The starting design was a 119-residue nanobody set against a dynein light chain from Heterotrichida, lying across the target's strands and neighbouring loops. All structures and binding effects here were predicted from modelled interfaces, and none was measured.

Target sequence: MSGVKLLVVDMEEQVQQYAIQSVTNAFESNRSERDIAANIKRDFDQKYDKVWNVVVGRDFGSHVVYQTKQYIFLSYNENTYILIWKSN

Starting nanobody: QVQLVESGGGLVQAGGSLRLSCAASGITDLLLYMGWYRQAPGKERELVAGIMVGSGSTYYADSVKGRFTISRDNAKNTVYLQMNSLKPEDTAVYYCAATPPYRPTKRYWGQGTQVTVSS

Backbone model:
């Protein structure tokens, strides 16, 4: 919520809200980008059907295959980006 | 590079309609998503509506559902935002943005177009 902005959304509303909460919680833990990504992935894999993937970084390329309605791209504090998607 | 040019903004009375256009030029076959964002004075920029270029899947913010419609003209690489039943709280600068699939952190932005809704 605070500090999180939606950038690309192909995701149902309840799942969008969960993503915002999960990202916020992960960044508040003051962890590395790797640990932030792992926490978000764990949250999604536990809450929803597997398999979810998460990338966290300041700038990155990507080339992914995702299921329709299972892709969201967000920023945290305008300088760190989070990509969440479901493969399979 | 992708260049985005917005048009269609203006002054309108509450209850009225406007149609925004965003024409994309340059290397446009590498776009994942096109969207409309708005920024009111003193507020942060927010995503209002978006469309996945490949699938046509759309997103709308709750505040505009049922009133705004995003569409895309594939032949012209242009997205539109039809804004109906406008309210004073819709007053903002509206920006078009395009997201490339292989570098989503490097989004392209238009210059913005002002929409002002008088009561």
């Amino acid at each position: 919520m605070s500090g999180v902005k939606l950038l690309v959304v192909d995701m149902e509303e309840q799942v969008q809200q969960y993503a915002i909460q999960s990202v916020t919680n992960a960044f508040e833990s003051n962890r590395s980008e790797r640990d932030i990504a792992a926490n978000i992935k764990r949250d999604f894999d536990q809450k929803y059907d597997k398999v979810w993937n998460v990338v966290v970084g300041r700038d990155f390329g990507s080339h992914v295959v995702y299921q329709t309605k299972q892709y969201i791209f967000l920023s945290y504090n305008e300088n760190t980006y989070i990509l969440i998607w479901k493969s399979n | 590079q992708v260049q985005l040019v917005e048009s269609g903004g203006g002054l309108v009375q509450a209850g009225g309609s406007l149609r925004l256009s965003c024409a994309a030029s340059g290397i446009t076959d590498l776009l994942l998503y096109m969207g409309w964002y708005r920024q009111a004075p003193g507020k942060e920029r927010e995503l209002v509506a978006g469309i996945m270029v490949g699938s046509g899947s759309t997103y709308y913010a709750d505040s505009v559902k049922g009133r705004f419609t995003i569409s895309r003209d594939n032949a012209k690489n242009t997205v539109y935002l039809q804004m109906n039943s406008l309210k004073p709280e819709d007053t903002a600068v509206y920006y078009c943005a395009a997201t490339p699939p292989y570098r989503p952190t490097k989004r392209y932005w238009g210059q913005g177009t002002q929409v002002t809704v008088s009561s």

Residues are numbered sequentially along each chain, without an antibody numbering scheme. The binder's CDR1, CDR2 and framework covered the target strand from Lys5 to Asp10, with binder Tyr33 resting on its Val8. CDR3 followed the target's Asp59 to His63 loop and reached the aromatic side chains of target Phe73 and Tyr81. Each round was built on, and compared with, the best design so far, called the parent sequence.

## Round 1: Tyr33Ile and Pro101Leu

Binder Tyr33 lay against target Val8, and the backbone of Pro101 hydrogen-bonded to target Ser62. Computed binding went down sharply with these substitutions, and they were dropped. The variant could not be placed reliably. Losing a broad aromatic face or loosening CDR3 could each have contributed.

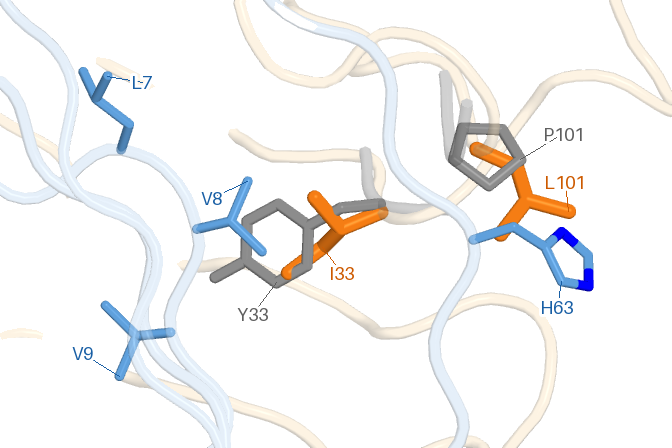
Tyr33Ile and Pro101Leu near target Leu7, Val8, Val9 and His63, with old side chains gray, new ones orange and target residues blue. These views use one predicted model apiece and draw its polar contacts as dashes; the discussion ignores those that don't recur across predictions.

## Round 2: Pro101Tyr and Pro104Val

This pair replaced the CDR3 prolines that touched target Ser62 and Phe73, respectively. Predicted affinity held about level, so the parent sequence stayed.

Tyr101 made a backbone hydrogen bond with target Ser62 and leaned on His63, while neighbouring Tyr102 lost those same contacts. Val104 kept target Phe73 and added packing and a backbone bond with Phe60. The loop seems largely to have traded contacts.

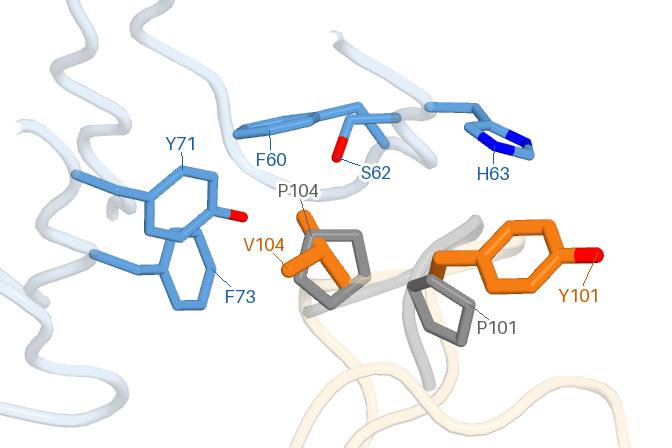
Pro104Val and Pro101Tyr beside target Phe60, Ser62, His63, Tyr71 and Phe73.

## Round 3: Tyr33Met and Lys106Asn

Tyr33 covered target Val8, while Lys106 formed a salt bridge with target Asp59. The modelled interface deteriorated, and neither substitution was kept. With no dependable pose, the missing ring and the missing charge were both possible causes.

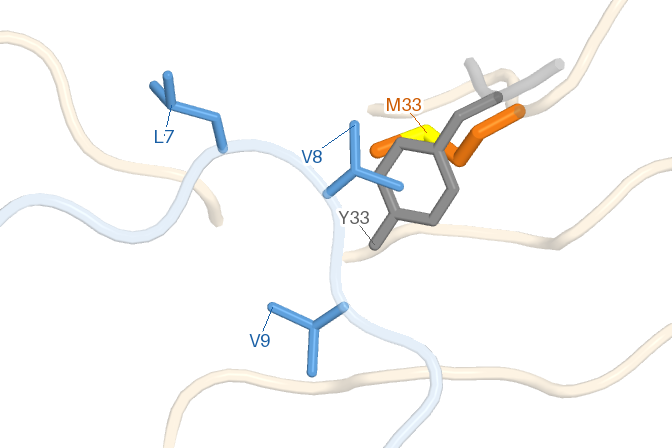
Tyr33Met next to target Leu7, Val8 and Val9.

## Round 4: Leu32Ile and Ser57Ala

Binder Leu32 sat against target Tyr71, and Ser57 hydrogen-bonded to target Asp10 and Lys69. Predicted affinity decreased, leaving the parent sequence in place. The binding position was uncertain, but alanine has no hydroxyl for those bonds, and isoleucine's branch near the backbone may have fitted Tyr71 less well.

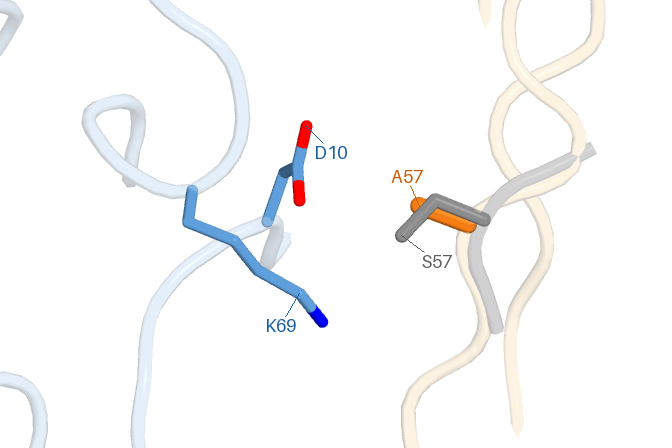
Ser57Ala with target Asp10 and Lys69.

## Round 5: Thr99Leu and Thr105Gly

Thr99 touched target Val8. Thr105 hydrogen-bonded to target Asp59 and nestled among Asp59, Phe60, Phe73 and Tyr81. Predicted affinity fell steeply, and the pair was discarded.

No convincing complex emerged. Threonine offers both a hydroxyl and a methyl group, which suits a site where an acid adjoins aromatic rings, and glycine offers neither. Leucine may also have crowded Val8.

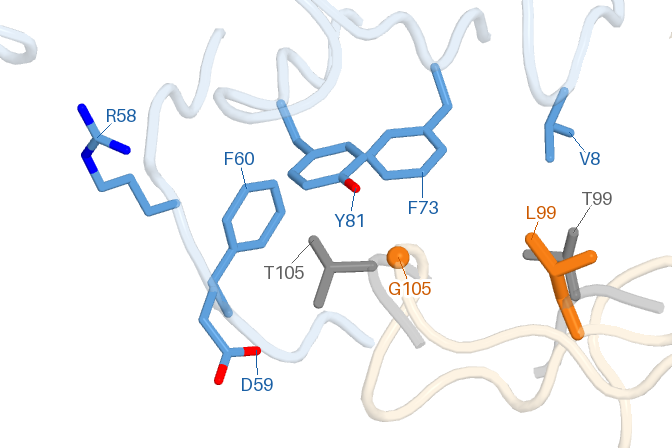
Thr105Gly and Thr99Leu among target Val8, Asp59, Phe60, Phe73 and Tyr81.

## Round 6: Tyr59Arg and Pro101Thr

The binder's Tyr59 spanned target Leu6, Val9 and Gln16, and Pro101 had its backbone bond to target Ser62. The modelled interface deteriorated badly, so the parent sequence stood. No trustworthy pose was found, though a charged side chain was plausibly a poor replacement for a ring on that mostly hydrophobic patch.

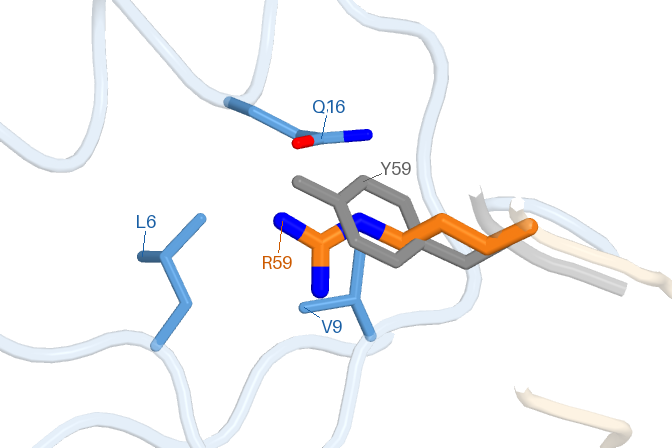
Tyr59Arg against target Leu6, Val9 and Gln16.

## Round 7: Leu32Ile and Tyr102Arg

Leu32 contacted target Tyr71, while Tyr102 rested on target His63 and paired backbones with Ser62. Computed binding went down, and both were set aside. The pose was unresolved. Arginine can still make a backbone bond, so any cost at 102 more likely involved side-chain fit.

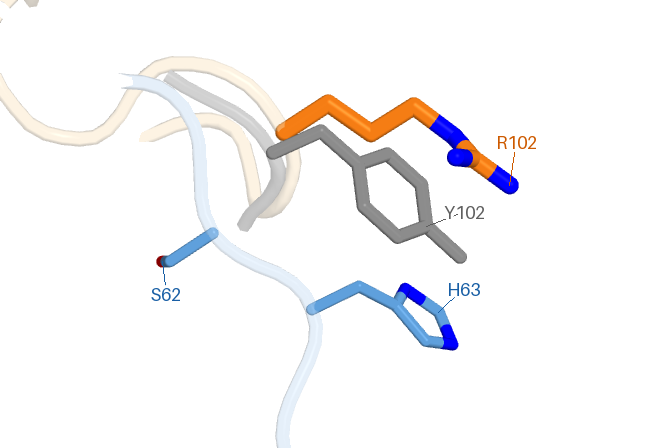
Tyr102Arg beside target Ser62 and His63.

## Round 8: Tyr33Arg and Tyr102Arg

Arginine replaced both the tyrosine over target Val8 and the one at target Ser62 and His63. There was a large decrease in predicted affinity, and nothing was carried forward. Again the binder had no reliable placement. The drop exceeded that of round 7, which shared Tyr102Arg, hinting that a charge over Val8 was especially unwelcome.

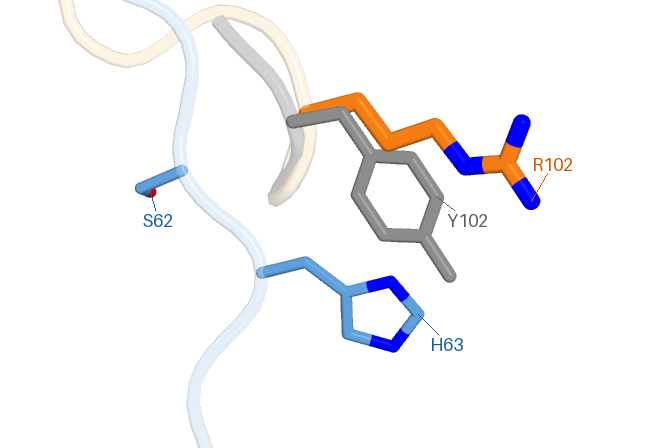
Tyr102Arg near target Ser62 and His63, with the variant laid onto the parent's pose.

## Round 9: Leu31Ile and Pro104Leu

Leu31 had no consistent target contact, and Pro104 touched target Phe73. Predicted affinity rose, and this variant became the parent sequence.

Leu104 kept target Phe73 and also reached Leu83, while Ile31 stayed off the target. Elsewhere, binder Thr58 gained a backbone bond to target Lys69, and Tyr102 and Thr105 lost packing on target His63 and Phe73, respectively. Fuller coverage of the hydrophobic patch by leucine is a reasonable explanation, although it was not tested alone.

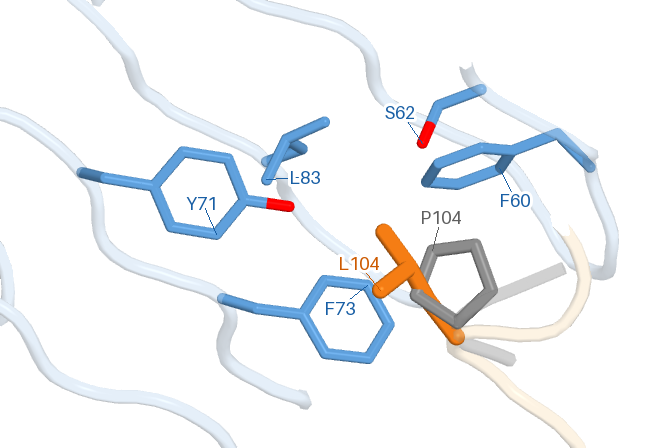
Pro104Leu among target Phe60, Ser62, Tyr71, Phe73 and Leu83.

## Round 10: Tyr33Phe and Met34Val

In the new parent, Tyr33 lay on target Val8 and hydrogen-bonded to the backbone of Val9. Met34 made no regular contact. The modelled interface improved, and both substitutions were retained.

Phe33 kept the Val8 packing without the hydrogen bond, and Val34 remained out of contact. Binder Tyr59, Tyr102 and Arg103 gained packing on target Leu6, His63 and Asp59, respectively, while the backbone bonds from Thr58 and Pro101 disappeared. The ring apparently mattered more than its hydroxyl, though Val34 may have helped from within the fold.

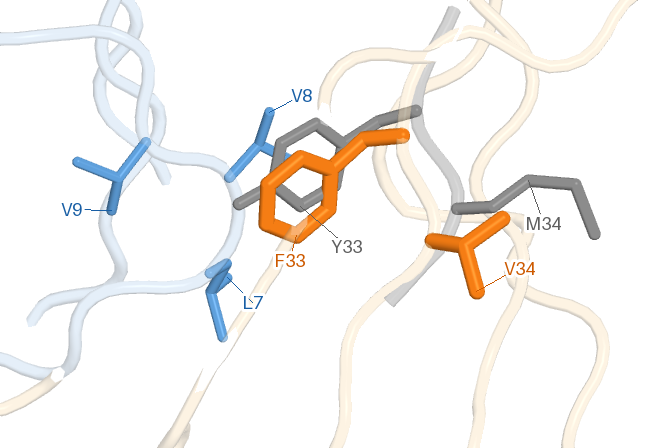
Tyr33Phe and Met34Val near target Leu7, Val8 and Val9.

## Round 11: Leu30Ile and Pro101Arg

Leu30 was clear of the target, and Pro101 now only grazed target Ser62. Computed binding went up, making this the parent sequence.

Ile30 made no steady contact, and Arg101 merely brushed target Ser62 and Val64. Binder Thr105 shifted its packing from target Phe73 to Asp59, which Arg103 stopped packing against. These contacts do not explain the gain well, and a change in loop shape is one possibility.

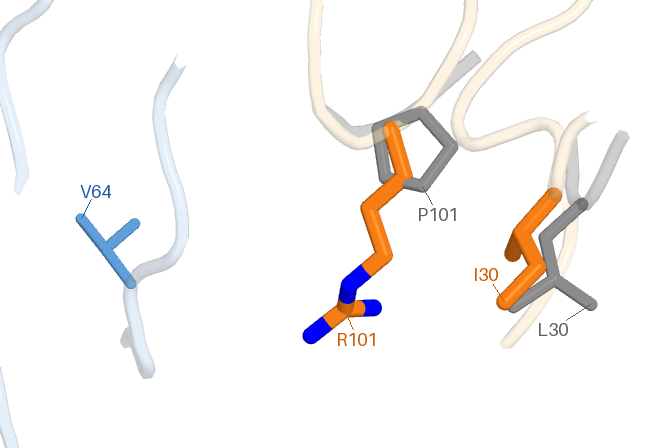
Pro101Arg and Leu30Ile, with target Val64.

## Round 12: Val53Ile and Arg101Pro

Val53 had no lasting target contact, and Arg101 skimmed target Ser62 and Val64. Predicted affinity fell a long way, and the parent sequence was kept.

Pro101 recovered its backbone bond to target Ser62, but Tyr102 came off target His63 and Thr105 lost its packing on Asp59. Ile53 stayed out of contact. Together with round 11, this suggested that proline constrained CDR3 unfavorably.

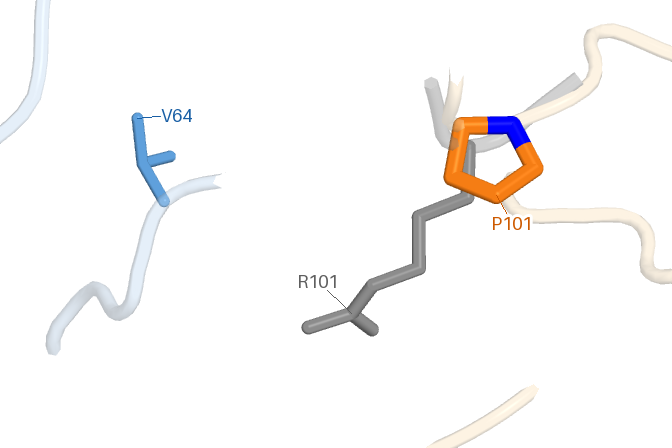
Arg101Pro near target Val64.

## Round 13: Phe33Tyr, Ser57Gly and Lys106His

Phe33 covered target Val8, Ser57 hydrogen-bonded to target Asp10, and Lys106 by now had no stable partner. The result was a decrease in predicted affinity, so none was adopted.

Tyr33 packed on target Val8 and Val9 and bonded to the Val9 backbone. Neither Gly57 nor His106 engaged the target, and Thr105 lost packing on target Asp59. As in round 4, removing the serine hydroxyl may have been costly.

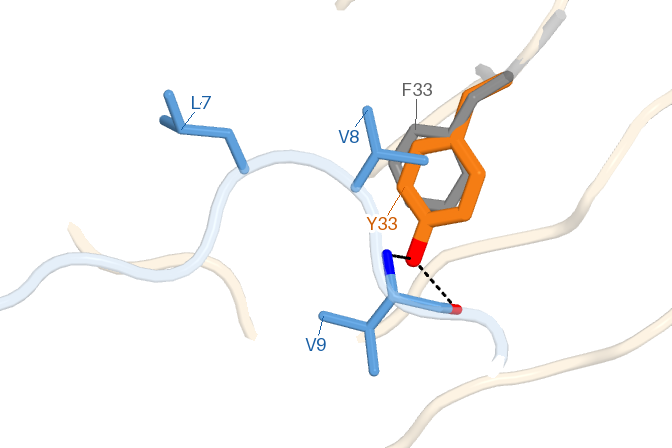
Phe33Tyr over target Leu7, Val8 and Val9.

## Round 14: Asp29Ser and Phe33Tyr

Asp29 made no steady contact, while Phe33 sat on target Val8. Computed binding went down markedly, and the pair was left behind.

Ser29 stayed off the target, and Tyr33 packed on Val8 without a hydrogen bond. Binder framework residues Tyr37, Glu44 and Leu47 lost their bond or packing with target Leu7, Lys5 and Leu6, respectively. The cause was unclear, but the result agreed with rounds 10 and 13 in favoring phenylalanine at 33.

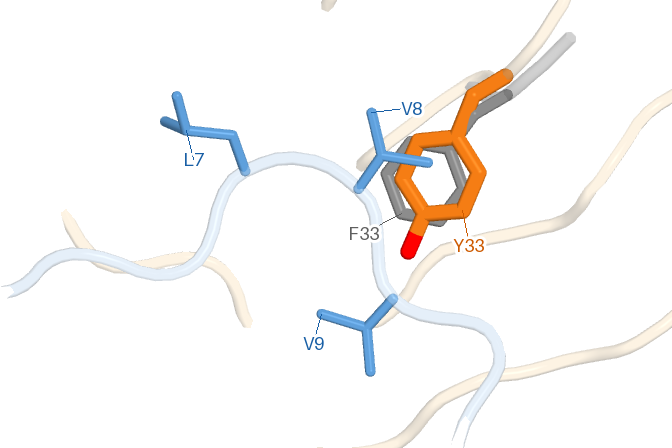
Phe33Tyr alongside target Leu7, Val8 and Val9.

## Round 15: Leu32Phe, Phe33Leu and Lys106His

Leu32 and Phe33 touched target Tyr71 and Val8, respectively, and Lys106 had no steady contact. The modelled interface deteriorated severely, leaving the parent sequence unchanged. No credible pose resulted, as with every earlier non-aromatic residue at 33, which suggested that hydrophobicity alone was insufficient there.

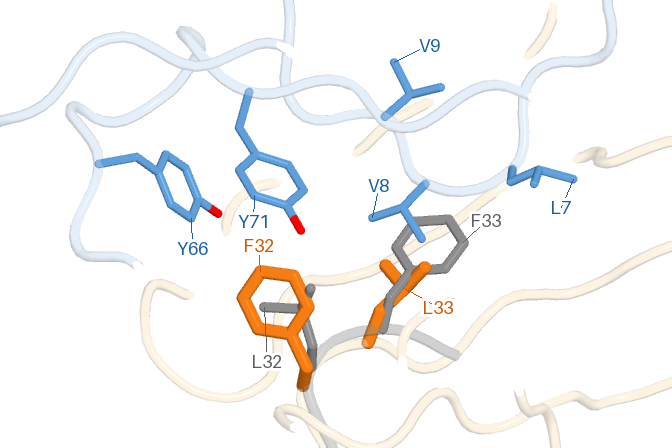
Leu32Phe and Phe33Leu near target Leu7, Val8, Val9, Tyr66 and Tyr71.

## Round 16: Leu32Phe and Thr99Asn

Leu32 leaned on target Tyr71 and Thr99 on target Val8. Predicted affinity decreased greatly, and both were rejected.

Phe32 reached both Tyr71 and Val8, and Asn99 still touched Val8. Binder Met52 and Thr105 picked up target Val8 and Phe73, but Leu104 lost target Leu83, and Glu44 and Thr105 lost packing on target Lys5 and Asp59. A bulkier ring may have displaced the binder, or the polar amide may have suited Val8 poorly.

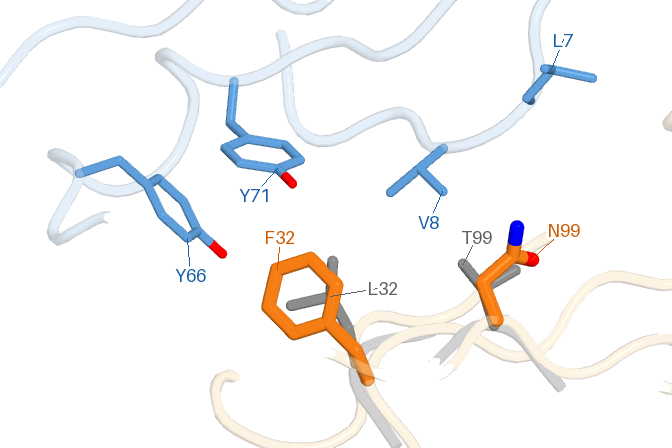
Leu32Phe and Thr99Asn around target Leu7, Val8, Tyr66 and Tyr71.

## Round 17: Phe33Trp and Tyr59Arg

Phe33 rested on target Val8, and binder Tyr59 on target Leu6, Val9 and Gln16. Predicted affinity fell, so the parent sequence remained.

Trp33 covered target Val8 and Val9 and bonded to the Leu7 backbone. Arg59 kept Val9, formed a salt bridge with target Glu13 and hydrogen-bonded to Gln16. However, both it and binder Leu47 were now off target Leu6. Exposed polar contacts may not have repaid the lost hydrophobic packing.

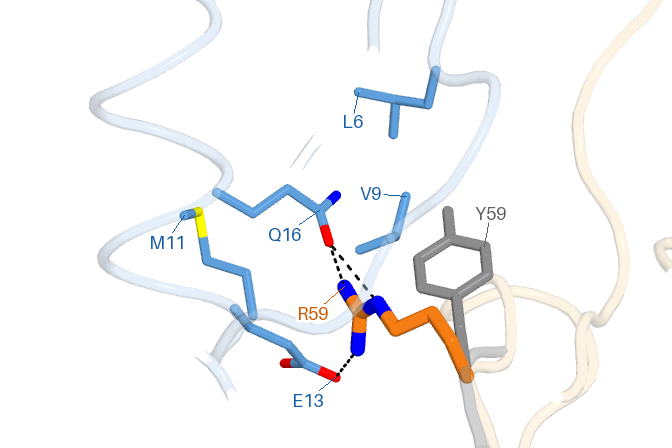
Tyr59Arg among target Leu6, Val9, Met11, Glu13 and Gln16.

## Round 18: Asp29Ser, Val53Ile and Pro100Asn

None of the three original residues touched the target consistently. Predicted affinity increased, and all three substitutions were kept.

The replacements made no steady contact either, but binder Phe33, Met52 and Thr105 gained packing on target Val9, Val8 and Phe73, respectively. The framework contacts lost in round 14 were lost here too, so their loss alone probably did not explain that decline. The gain was presumably indirect, perhaps through loop shape. Asp29Ser and Val53Ile had each appeared in a much poorer variant, which shows how risky it is to judge a substitution by its group.

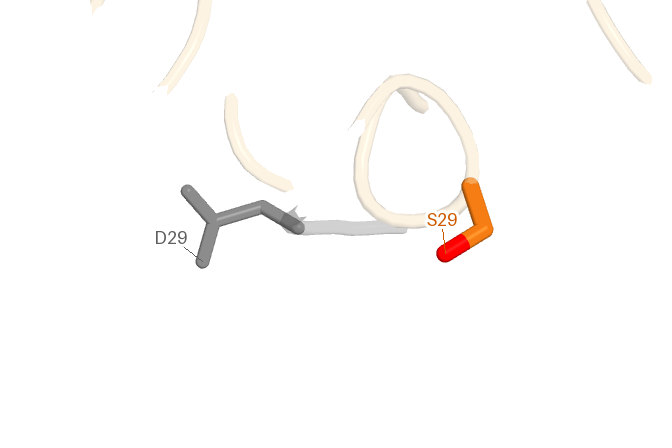
Asp29Ser, with the old binder laid onto the new pose and no target residue near enough to draw.

## What the predictions favor

The round 18 design was the best overall, with a confidently modelled interface and predicted affinity far above the start. It carried Asp29Ser, Leu30Ile, Leu31Ile, Tyr33Phe, Met34Val, Val53Ile, Pro100Asn, Pro101Arg and Pro104Leu.

Final nanobody: QVQLVESGGGLVQAGGSLRLSCAASGITSIILFVGWYRQAPGKERELVAGIMIGSGSTYYADSVKGRFTISRDNAKNTVYLQMNSLKPEDTAVYYCAATNRYRLTKRYWGQGTQVTVSS

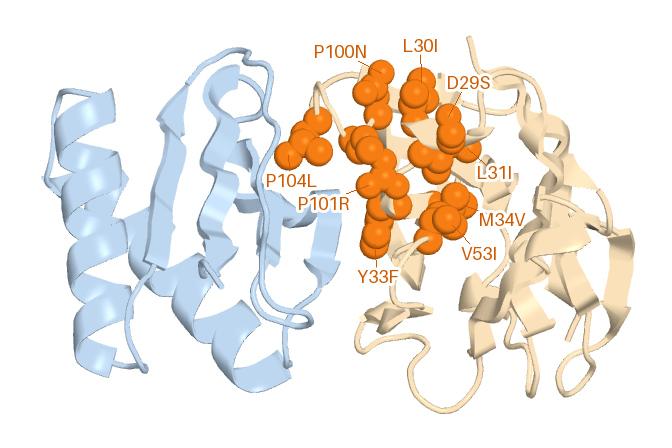
The final complex, with the target pale blue, the binder pale orange and side chains that differ from the start as orange spheres.

Since substitutions always came in groups, preferences at single positions are inferences. The predictions favor hydrophobic cover for the target's Leu6, Val8 and Val9, with phenylalanine at binder position 33 and tyrosine at 59, supported by Met52 and Thr99. They also favor leucine at 32 against target Tyr71 and leucine at 104 across target Phe73 and Leu83.

Around that core, they favor small hydroxyl side chains facing the target's acids, with Ser57 at Asp10 and Thr105 at Asp59. Binder Tyr102 held target Ser62 and His63, while binder Arg103, Glu44 and Lys65 formed salt bridges with target Asp59, Lys5 and Glu13, respectively. Replacing the CDR3 prolines at 100, 101 and 104 accompanied gains in computed binding, even where the new residue hardly met the target.

The predictions argue against non-aromatic residues at binder position 33, isoleucine or phenylalanine at 32, leucine or asparagine at 99, arginine at 59 or 102, and removing the hydroxyl at 57 or 105.